# Reshaping a minibinder against a barstar domain-containing protein

The target was the barstar (barnase inhibitor) domain-containing protein from Pseudoduganella plicata.

Target sequence: MPRVNGPGEFVGFVKSGVSSVDDLFAELDRALAFPWYFGGNWNAVSDCLRDFQWRQETEIALVHQDVPGIANDELVLYLEILIYCILDWKKDGTRRFAVFSPSSAKAVLREIC

Starting binder: MSLLKKYLREAEKYPDFENSDIVGVIEHEEKYVVMVKIDGYIVFTSVDKEIYKKVKKQYNKNQ

Backbone model:
Amino acid sequence: MPRVNGPGEFVGFVKSGVSSVDDLFAELDRALAFPWYFGGNWNAVSDCLRDFQWRQETEIALVHQDVPGIANDELVLYLEILIYCILDWKKDGTRRFAVFSPSSAKAVLREIC
Amino acid sequence: MSLLKKYLREAEKYPDFENSDIVGVIEHEEKYVVMVKIDGYIVFTSVDKEIYKKVKKQYNKNQ
Repeated sequence: MPRVNGPGEFVGFVKSGVSSVDDLFAELDRALAFPWYFGGNWNAVSDCLRDFQWRQETEIALVHQDVPGIANDELVLYLEILIYCILDWKKDGTRRFAVFSPSSAKAVLREIC
Repeated sequence: MSLLKKYLREAEKYPDFENSDIVGVIEHEEKYVVMVKIDGYIVFTSVDKEIYKKVKKQYNKNQ
């Protein structure tokens, strides 16, 4: 994990070249250091991203170096999970979760909006 | 300033964006997410209601 400035900040990077949903799960696990009990499925991803309870940072970013190379309906599901996890974080008010996507994802993001 | 804080602070200055950098806005149960293009990224982040209103107003002008 690259060190970012400030003790309350964490940045995880999803590398380019992800070519399957299972590869995406493994990359998220690596990039965000998911807890040992991570089950490698969409519900597990959603549960982890909603609260980040294994981390202490108050500001977390998930940065995608490229659009994951997975089927469009799986990509839509992934992006929806990210958006709703960000929405749930606002309940707490003390921590922030931000997602960075390459601009090439614009069309699929507009479909979700 | 850290990378995360830089991008979050740029997102909070959405009223200063004059153009179509806004990709989308989402409201659900009094919670707000904006998606804005910054430096080759589209950044999703939560914002308060006042920022959301300003971003949504600008987004609607560009549609």

Every structure and outcome here was computed, and nothing was measured in a lab.

## Round 1: Gly40Leu and Tyr59Phe

Judged against the starting binder, Gly40Leu with Tyr59Phe left predicted binding about the same, and neither was kept. The binder's loop residue 40 bonded to target Ser103 through its backbone, which leucine could still do. Position 59, in the second helix, only grazed target Arg110 with either ring.

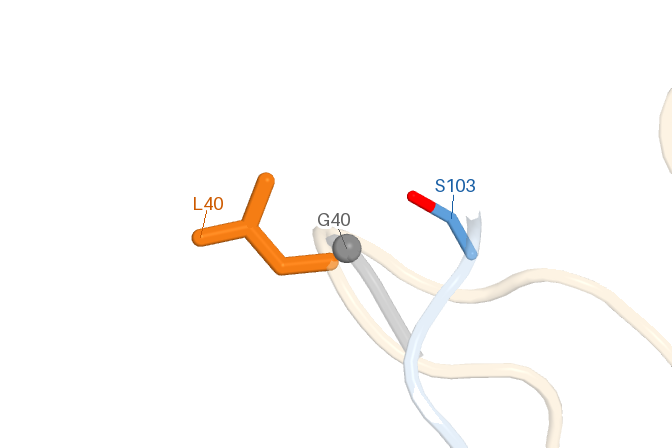
Gly40Leu near target Ser103, with the old side chain gray, the new one orange and target residues blue. The close-ups each come from a single predicted structure, whose polar contacts are dashed; only those that persist from model to model count as bonds in the text.

## Round 2: Leu8Val, Tyr41Glu, Tyr59Leu and Gln63Ala

Leu8Val, Tyr41Glu, Tyr59Leu and Gln63Ala made the modelled hold neither tighter nor looser, so the starting binder stayed. In the binder's third strand, Glu41 gave up the tyrosine's packing on target Val63 and Phe100, apparently a tolerable loss. Val8 still met target Arg96, and binder positions 59 and 63 had been peripheral anyway.

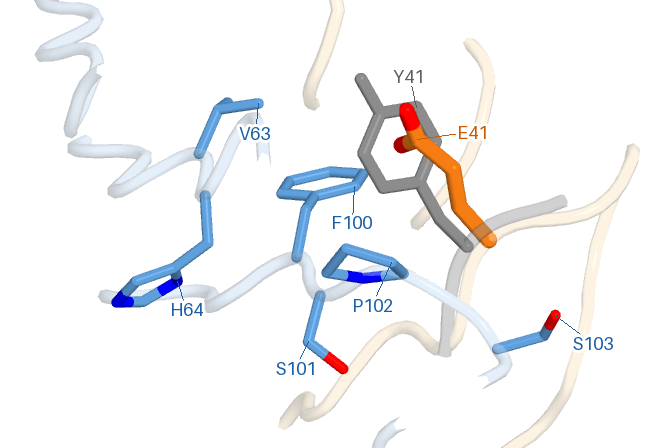
Tyr41Glu with target Val63, Phe100 and Ser101.

## Round 3: Leu4Phe, Lys5Pro, Phe44Ile and Ser46Ala

The variant with Leu4Phe, Lys5Pro, Phe44Ile and Ser46Ala was predicted to bind more tightly and became the running best. In the binder's first helix, Phe4 reached beyond target Glu59 and Ala61 to Glu9, Ile60 and Ala98, while Pro5 surrendered the lysine's salt bridge to Glu9.

In the third strand, Ile44 kept the backbone bond to target Val99 and the packing on Ile86, Val99 and Leu109, but lost Ile83. Ala46 lacked the serine's hydrogen bond with target Arg96. Broader packing by Phe4 may have outweighed these losses, though the substitutions shared the credit.

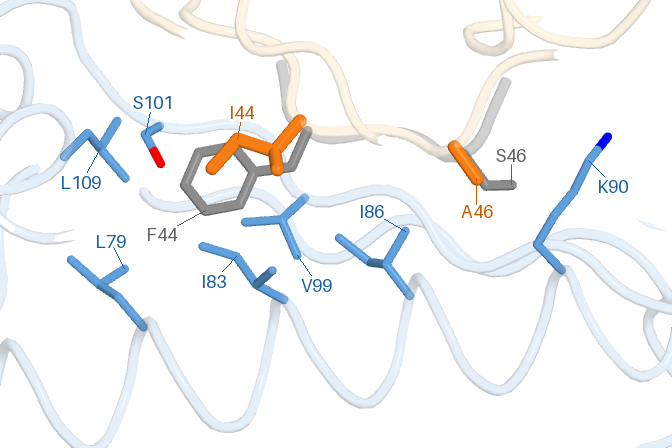
Phe44Ile and Ser46Ala with target Ile83, Ile86, Lys90, Val99 and Leu109.

## Round 4: Met1Asn and Ser20Ile

Met1Asn and Ser20Ile did not appreciably alter predicted affinity and were not carried forward. Both sat in binder loops with no lasting target contact before or after, which probably explains the indifference.

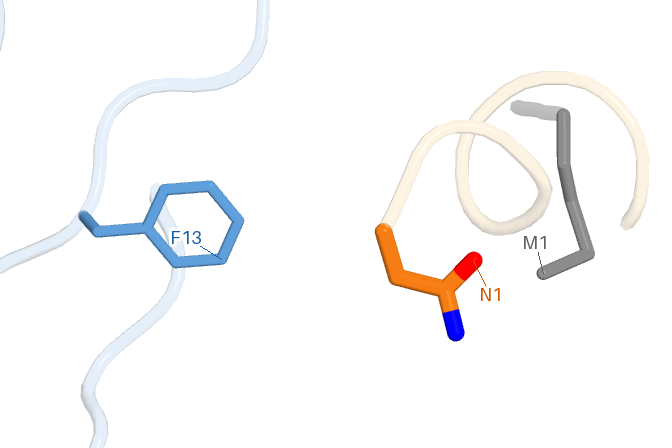
Met1Asn near target Phe13, with the old binder laid onto the new pose.

## Round 5: Ile22Trp and Ile44Phe

Against the running best, Ile22Trp with Ile44Phe greatly diminished predicted binding, and the pair was dropped. The binder's loop residue 22 only brushed target Arg110 in either form. Phe44 kept its backbone bond but traded target Ile86 for Leu79. The ring may have fitted less well, yet the starting binder had accommodated it, and these contacts hardly explain so large a drop.

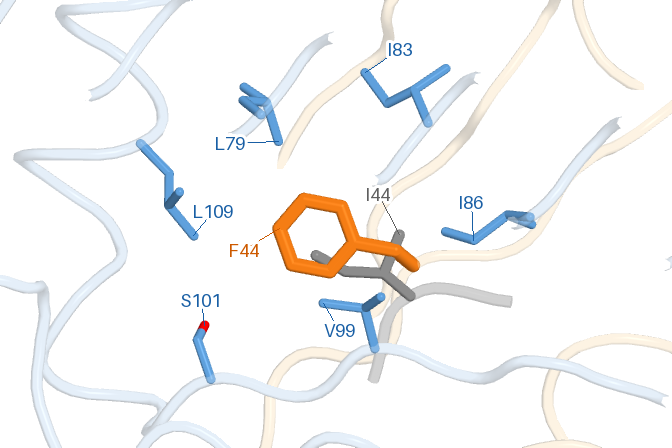
Ile44Phe among target Leu79, Ile86, Val99 and Leu109.

## Round 6: Arg9Trp, Val33Ile, Ile42Leu and Ile44Leu

With Arg9Trp, Val33Ile, Ile42Leu and Ile44Leu, the modelled hold was far looser, and the running best stood. The binder shifted on the target. Its Trp9 found new packing but lost the arginine's salt bridge to target Glu59, and residue 33 moved from target Leu87 to Ile83.

The binder's Leu42 lost target Leu109, while Leu44 retained only its backbone bond. Isoleucine branches closer to the backbone than leucine and suits strands, so shape may have mattered, although neither swap was isolated.

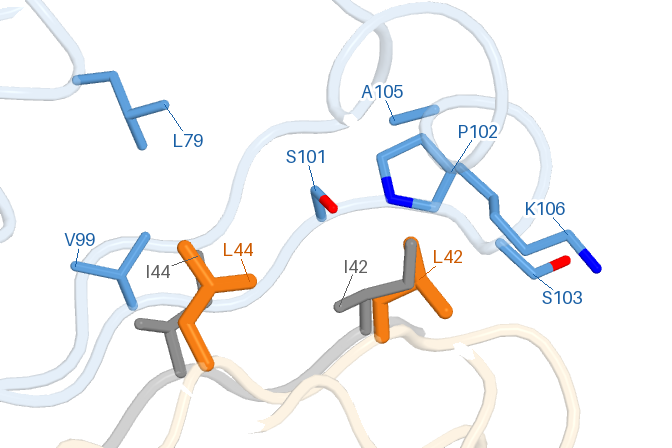
Ile42Leu and Ile44Leu with target Val99, Ser101, Ser103 and Lys106.

## Round 7: Arg9Ile and Val43Thr

The Arg9Ile and Val43Thr variant was predicted to bind less tightly and was set aside. The binder's Ile9 still touched target Arg96 but could not pair with Glu59, and binder Phe4 also slipped off that glutamate. Thr43 packed on target Phe100 as valine had, making the missing charge a plausible, unproven cause.

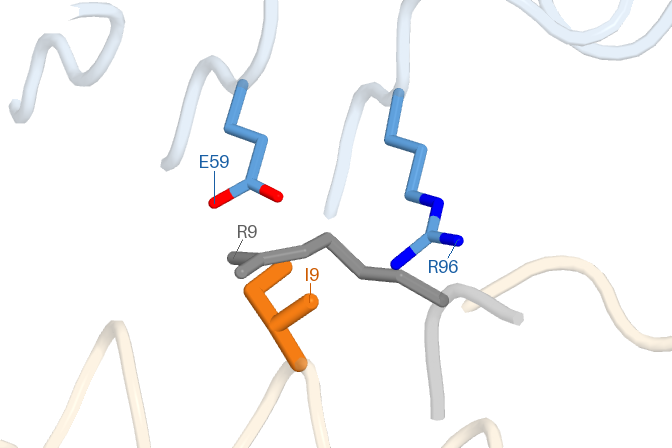
Arg9Ile near target Glu59 and Arg96, with the old binder laid onto the new pose.

## Round 8: Ile42Gln

Ile42Gln alone decreased predicted affinity and was not kept. The binder's Gln42 preserved the backbone bond to target Ser101 and added a hydrogen bond to the Pro102 backbone, but stopped packing on Leu109. A polar amide seemed a poor replacement for a branched hydrocarbon here.

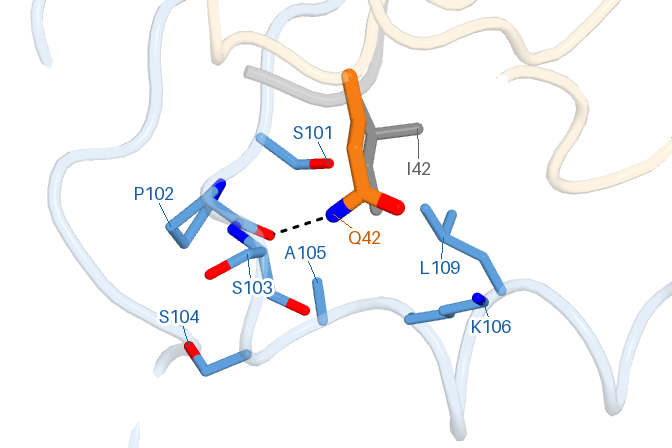
Ile42Gln with target Ser101, Pro102, Ser103, Lys106 and Leu109.

## Round 9: Met1Ser and Lys31Gln

Judged against the running best, Met1Ser with Lys31Gln improved predicted binding, and both were carried forward. Binder residue 1 stayed clear of the target. In the second strand, Lys31 had lain against target Leu87 and Lys91; Gln31 kept Leu87 and hydrogen-bonded to its backbone. Removing a positive charge beside a target lysine may have helped, though Lys31Gln was never tested alone.

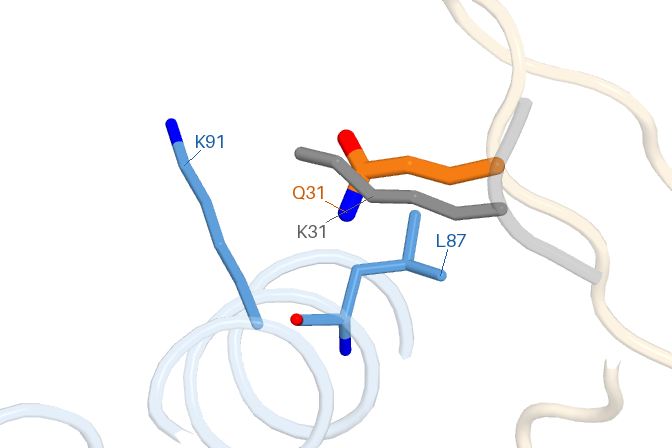
Lys31Gln beside target Leu87 and Lys91.

## Round 10: Ile42Gln

On the updated binder, Ile42Gln loosened the modelled hold, so isoleucine stayed. This time Gln42 kept target Leu109 and bonded to the Ser103 backbone, but lost packing on Pro102 and Ala105. Both tests suggested that an extra hydrogen bond could not repay the loss of isoleucine's nonpolar fit.

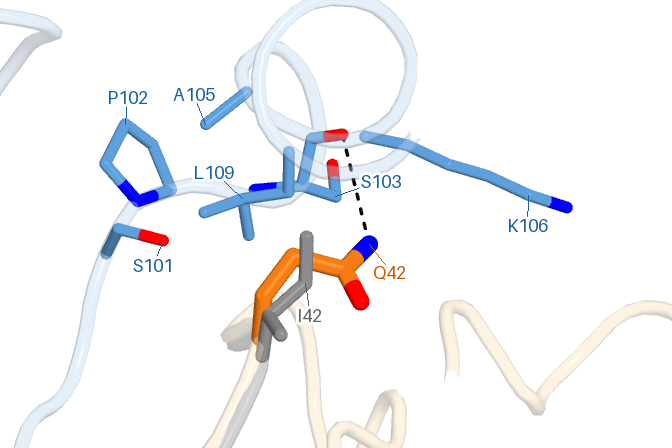
Ile42Gln with target Pro102, Ser103, Ala105 and Leu109.

## Round 11: Leu8Arg

The Leu8Arg variant was predicted to bind more tightly and became the running best. In the binder's first helix, arginine preserved leucine's packing on target Arg96 and Ala98 and added a salt bridge to Glu59. Binder Arg9 also gained one with target Glu9. These attractions apparently outweighed the like charge of nearby target Arg96.

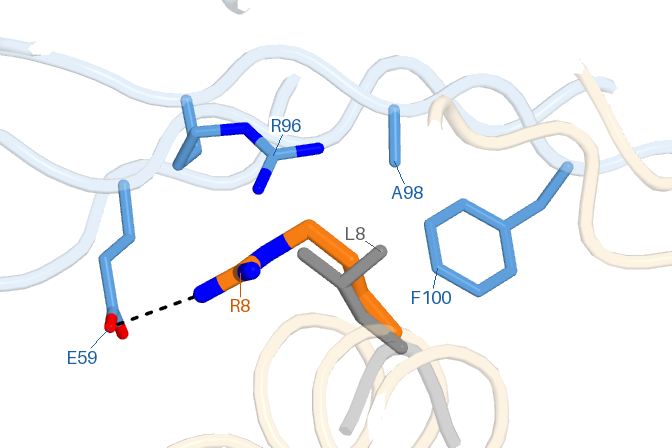
Leu8Arg with target Glu59, Arg96, Ala98 and Phe100.

## Round 12: Arg8Ile, Tyr32Glu, Gly40Ala and Asp48Ser

Together, Arg8Ile, Tyr32Glu, Gly40Ala and Asp48Ser decreased predicted affinity, and none was kept. The binder's Ile8 gained packing on target Phe100 but forfeited the Glu59 salt bridge, while loop residue 48 lost its bridge to target Lys90. Binder residue 32 remained marginal and Ala40 still bonded to target Ser103, so the lost charge pairs were the likelier cause.

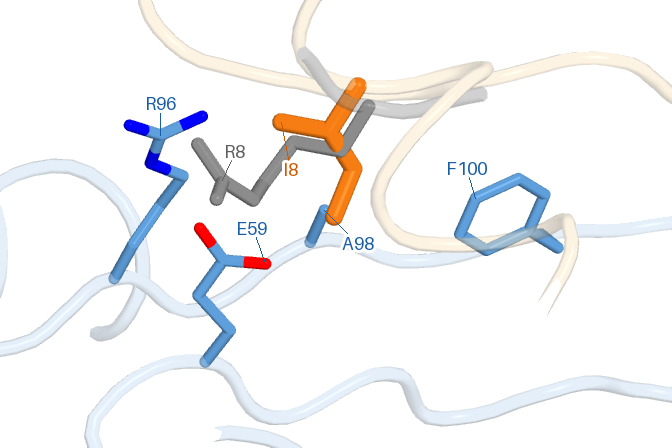
Arg8Ile with target Glu59, Arg96, Ala98 and Phe100.

## Round 13: Arg9Glu, Glu12Ser, Gly24Pro and Tyr59Arg

Compared with the running best, Arg9Glu, Glu12Ser, Gly24Pro and Tyr59Arg sharply diminished predicted binding and were discarded. Reversing the charge at binder position 9 erased its salt bridges to target Glu9 and Glu59, and Ser12 lost the bridge to target Arg96. The binder's Arg59 brought like charge near target Arg110, while Pro24 made no contact but may have strained the first strand. Any of these could have contributed.

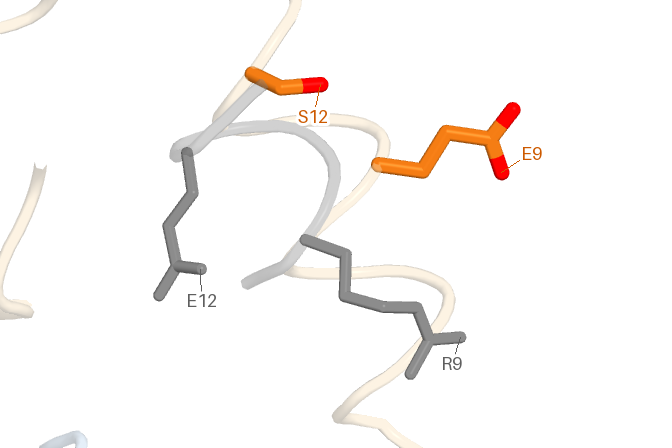
Arg9Glu and Glu12Ser, with the old binder laid onto the new pose and no target residue close enough to draw.

## Round 14: Met35Gly and Val43Asp

Met35Gly with Val43Asp made the modelled hold much looser, leaving the running best unchanged. Glycine removed the binder's second-strand side chain that had covered target Leu109 and Cys113. The binder's Asp43 still touched target Phe100, but pressed a carboxylate against a nonpolar ring. Both residues also tend to weaken strands, so fit and fold may each have suffered.

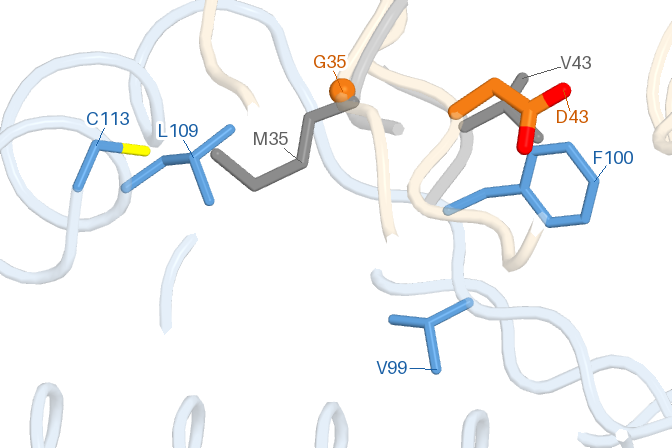
Val43Asp and Met35Gly with target Val99, Phe100, Leu109 and Cys113.

## Round 15: Tyr7Ala

The Tyr7Ala variant was predicted to bind less tightly and was not kept. This first-helix position still touched target Phe100, but a methyl group presumably covered much less of it than a ring had. Hydrogen bonds from binder Ser2 to target Glu9 and binder Gly40 to target Ser103 also disappeared.

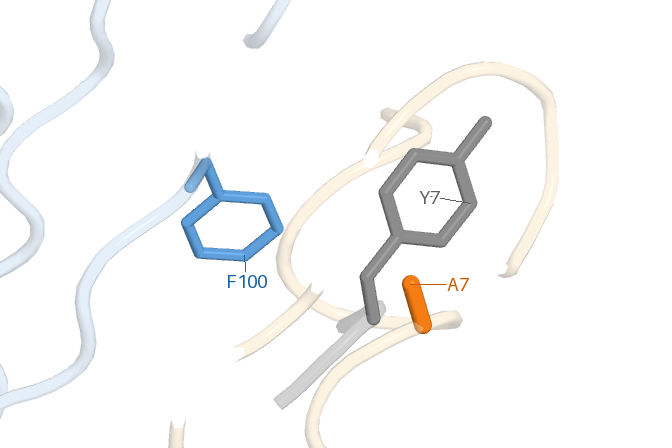
Tyr7Ala against target Phe100.

## Round 16: Ser1Thr, Pro5Phe, Arg9Ser and Tyr32Asp

Ser1Thr, Pro5Phe, Arg9Ser and Tyr32Asp together lowered predicted affinity and were dropped. The binder's Phe5 spread beyond target Glu9 and Glu59 onto Phe10, Val11, Ile60 and Ala61; Thr1 met Glu9, and residue 32 stayed peripheral. However, binder Ser9 lost the arginine's salt bridges, a loss the extra packing may have been unable to offset.

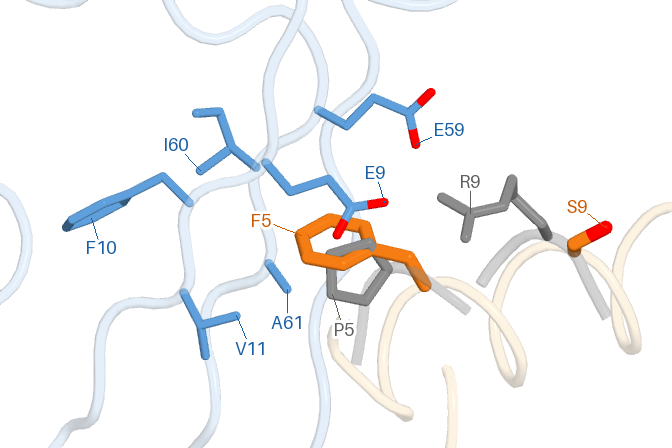
Pro5Phe and Arg9Ser with target Glu9, Phe10, Val11, Glu59, Ile60 and Ala61.

## Round 17: Pro5Lys

Against the running best, Pro5Lys diminished predicted binding, so proline stayed. The binder's Pro5 had packed on target Glu9 and Glu59, whereas lysine made no stable contact despite its complementary charge. Binder Ser2 and Arg8 lost contacts too, suggesting that the rigid proline helped position the start of the helix.

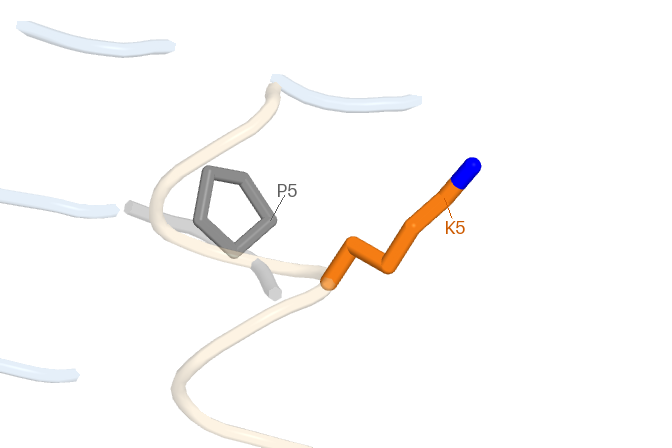
Pro5Lys, with the old binder laid onto the new pose and no target residue close enough to draw.

## Round 18: Phe4Leu and Tyr59Phe

With Phe4Leu and Tyr59Phe, the modelled hold became far looser, and neither was adopted. The binder's Phe4 had nestled against target Val11, Phe13, Val63 and Phe100. Leucine kept only Phe100 of that nonpolar cluster, settling instead on Glu59, Ile60 and Ala61. Binder Phe59 packed on target Arg110. Since Tyr59Phe had appeared harmless in round 1, albeit in another context, Phe4Leu was the stronger suspect.

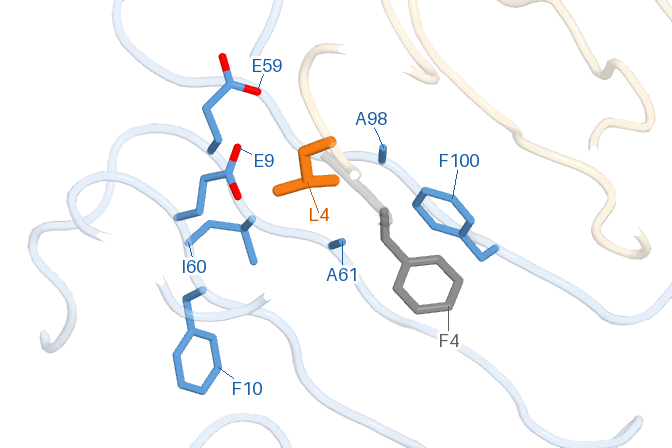
Phe4Leu with target Glu59, Ile60, Ala61 and Phe100.

## The overall best design

The best design came from round 11 and carried Met1Ser, Leu4Phe, Lys5Pro, Leu8Arg, Lys31Gln, Phe44Ile and Ser46Ala. It was predicted to bind far better than the starting binder, with a confidently modelled interface.

Final binder: SSLFPKYRREAEKYPDFENSDIVGVIEHEEQYVVMVKIDGYIVITAVDKEIYKKVKKQYNKNQ

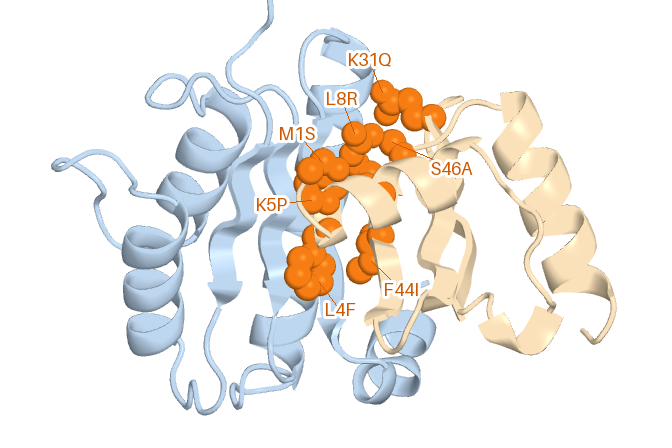
The whole final complex, with the target pale blue, the binder pale orange and side chains that differ from the start as orange spheres.

## What this target wants from a binder

The predictions favored a binder strand paired with the target's backbone at Val99 and Ser101, with nonpolar side chains around it. Binder Ile42 and Ile44 packed toward target Leu109, Met35 covered Leu109 and Cys113, and Val43 rested on Phe100. Of these, only Ile42 was tested alone.

In the binder's first helix, the models favored aromatic rings at positions 4 and 7 around target Phe100, and proline at 5. They also favored matched charges: binder Arg8 toward target Glu59 had the clearest support, followed by Arg9 toward Glu9 and Glu59. Group results were consistent with acids at binder positions 12 and 48, facing target Arg96 and Lys90, and neutral glutamine at 31. Binder positions 1, 20, 40, 41, 59 and 63 looked more forgiving.

The predictions argued against glutamine at binder position 42, alanine at 7 and lysine at 5. Less directly, they disfavored replacing Arg9, shrinking Phe4 or Met35, putting an acid at 43, or swapping Ile44 for leucine or phenylalanine.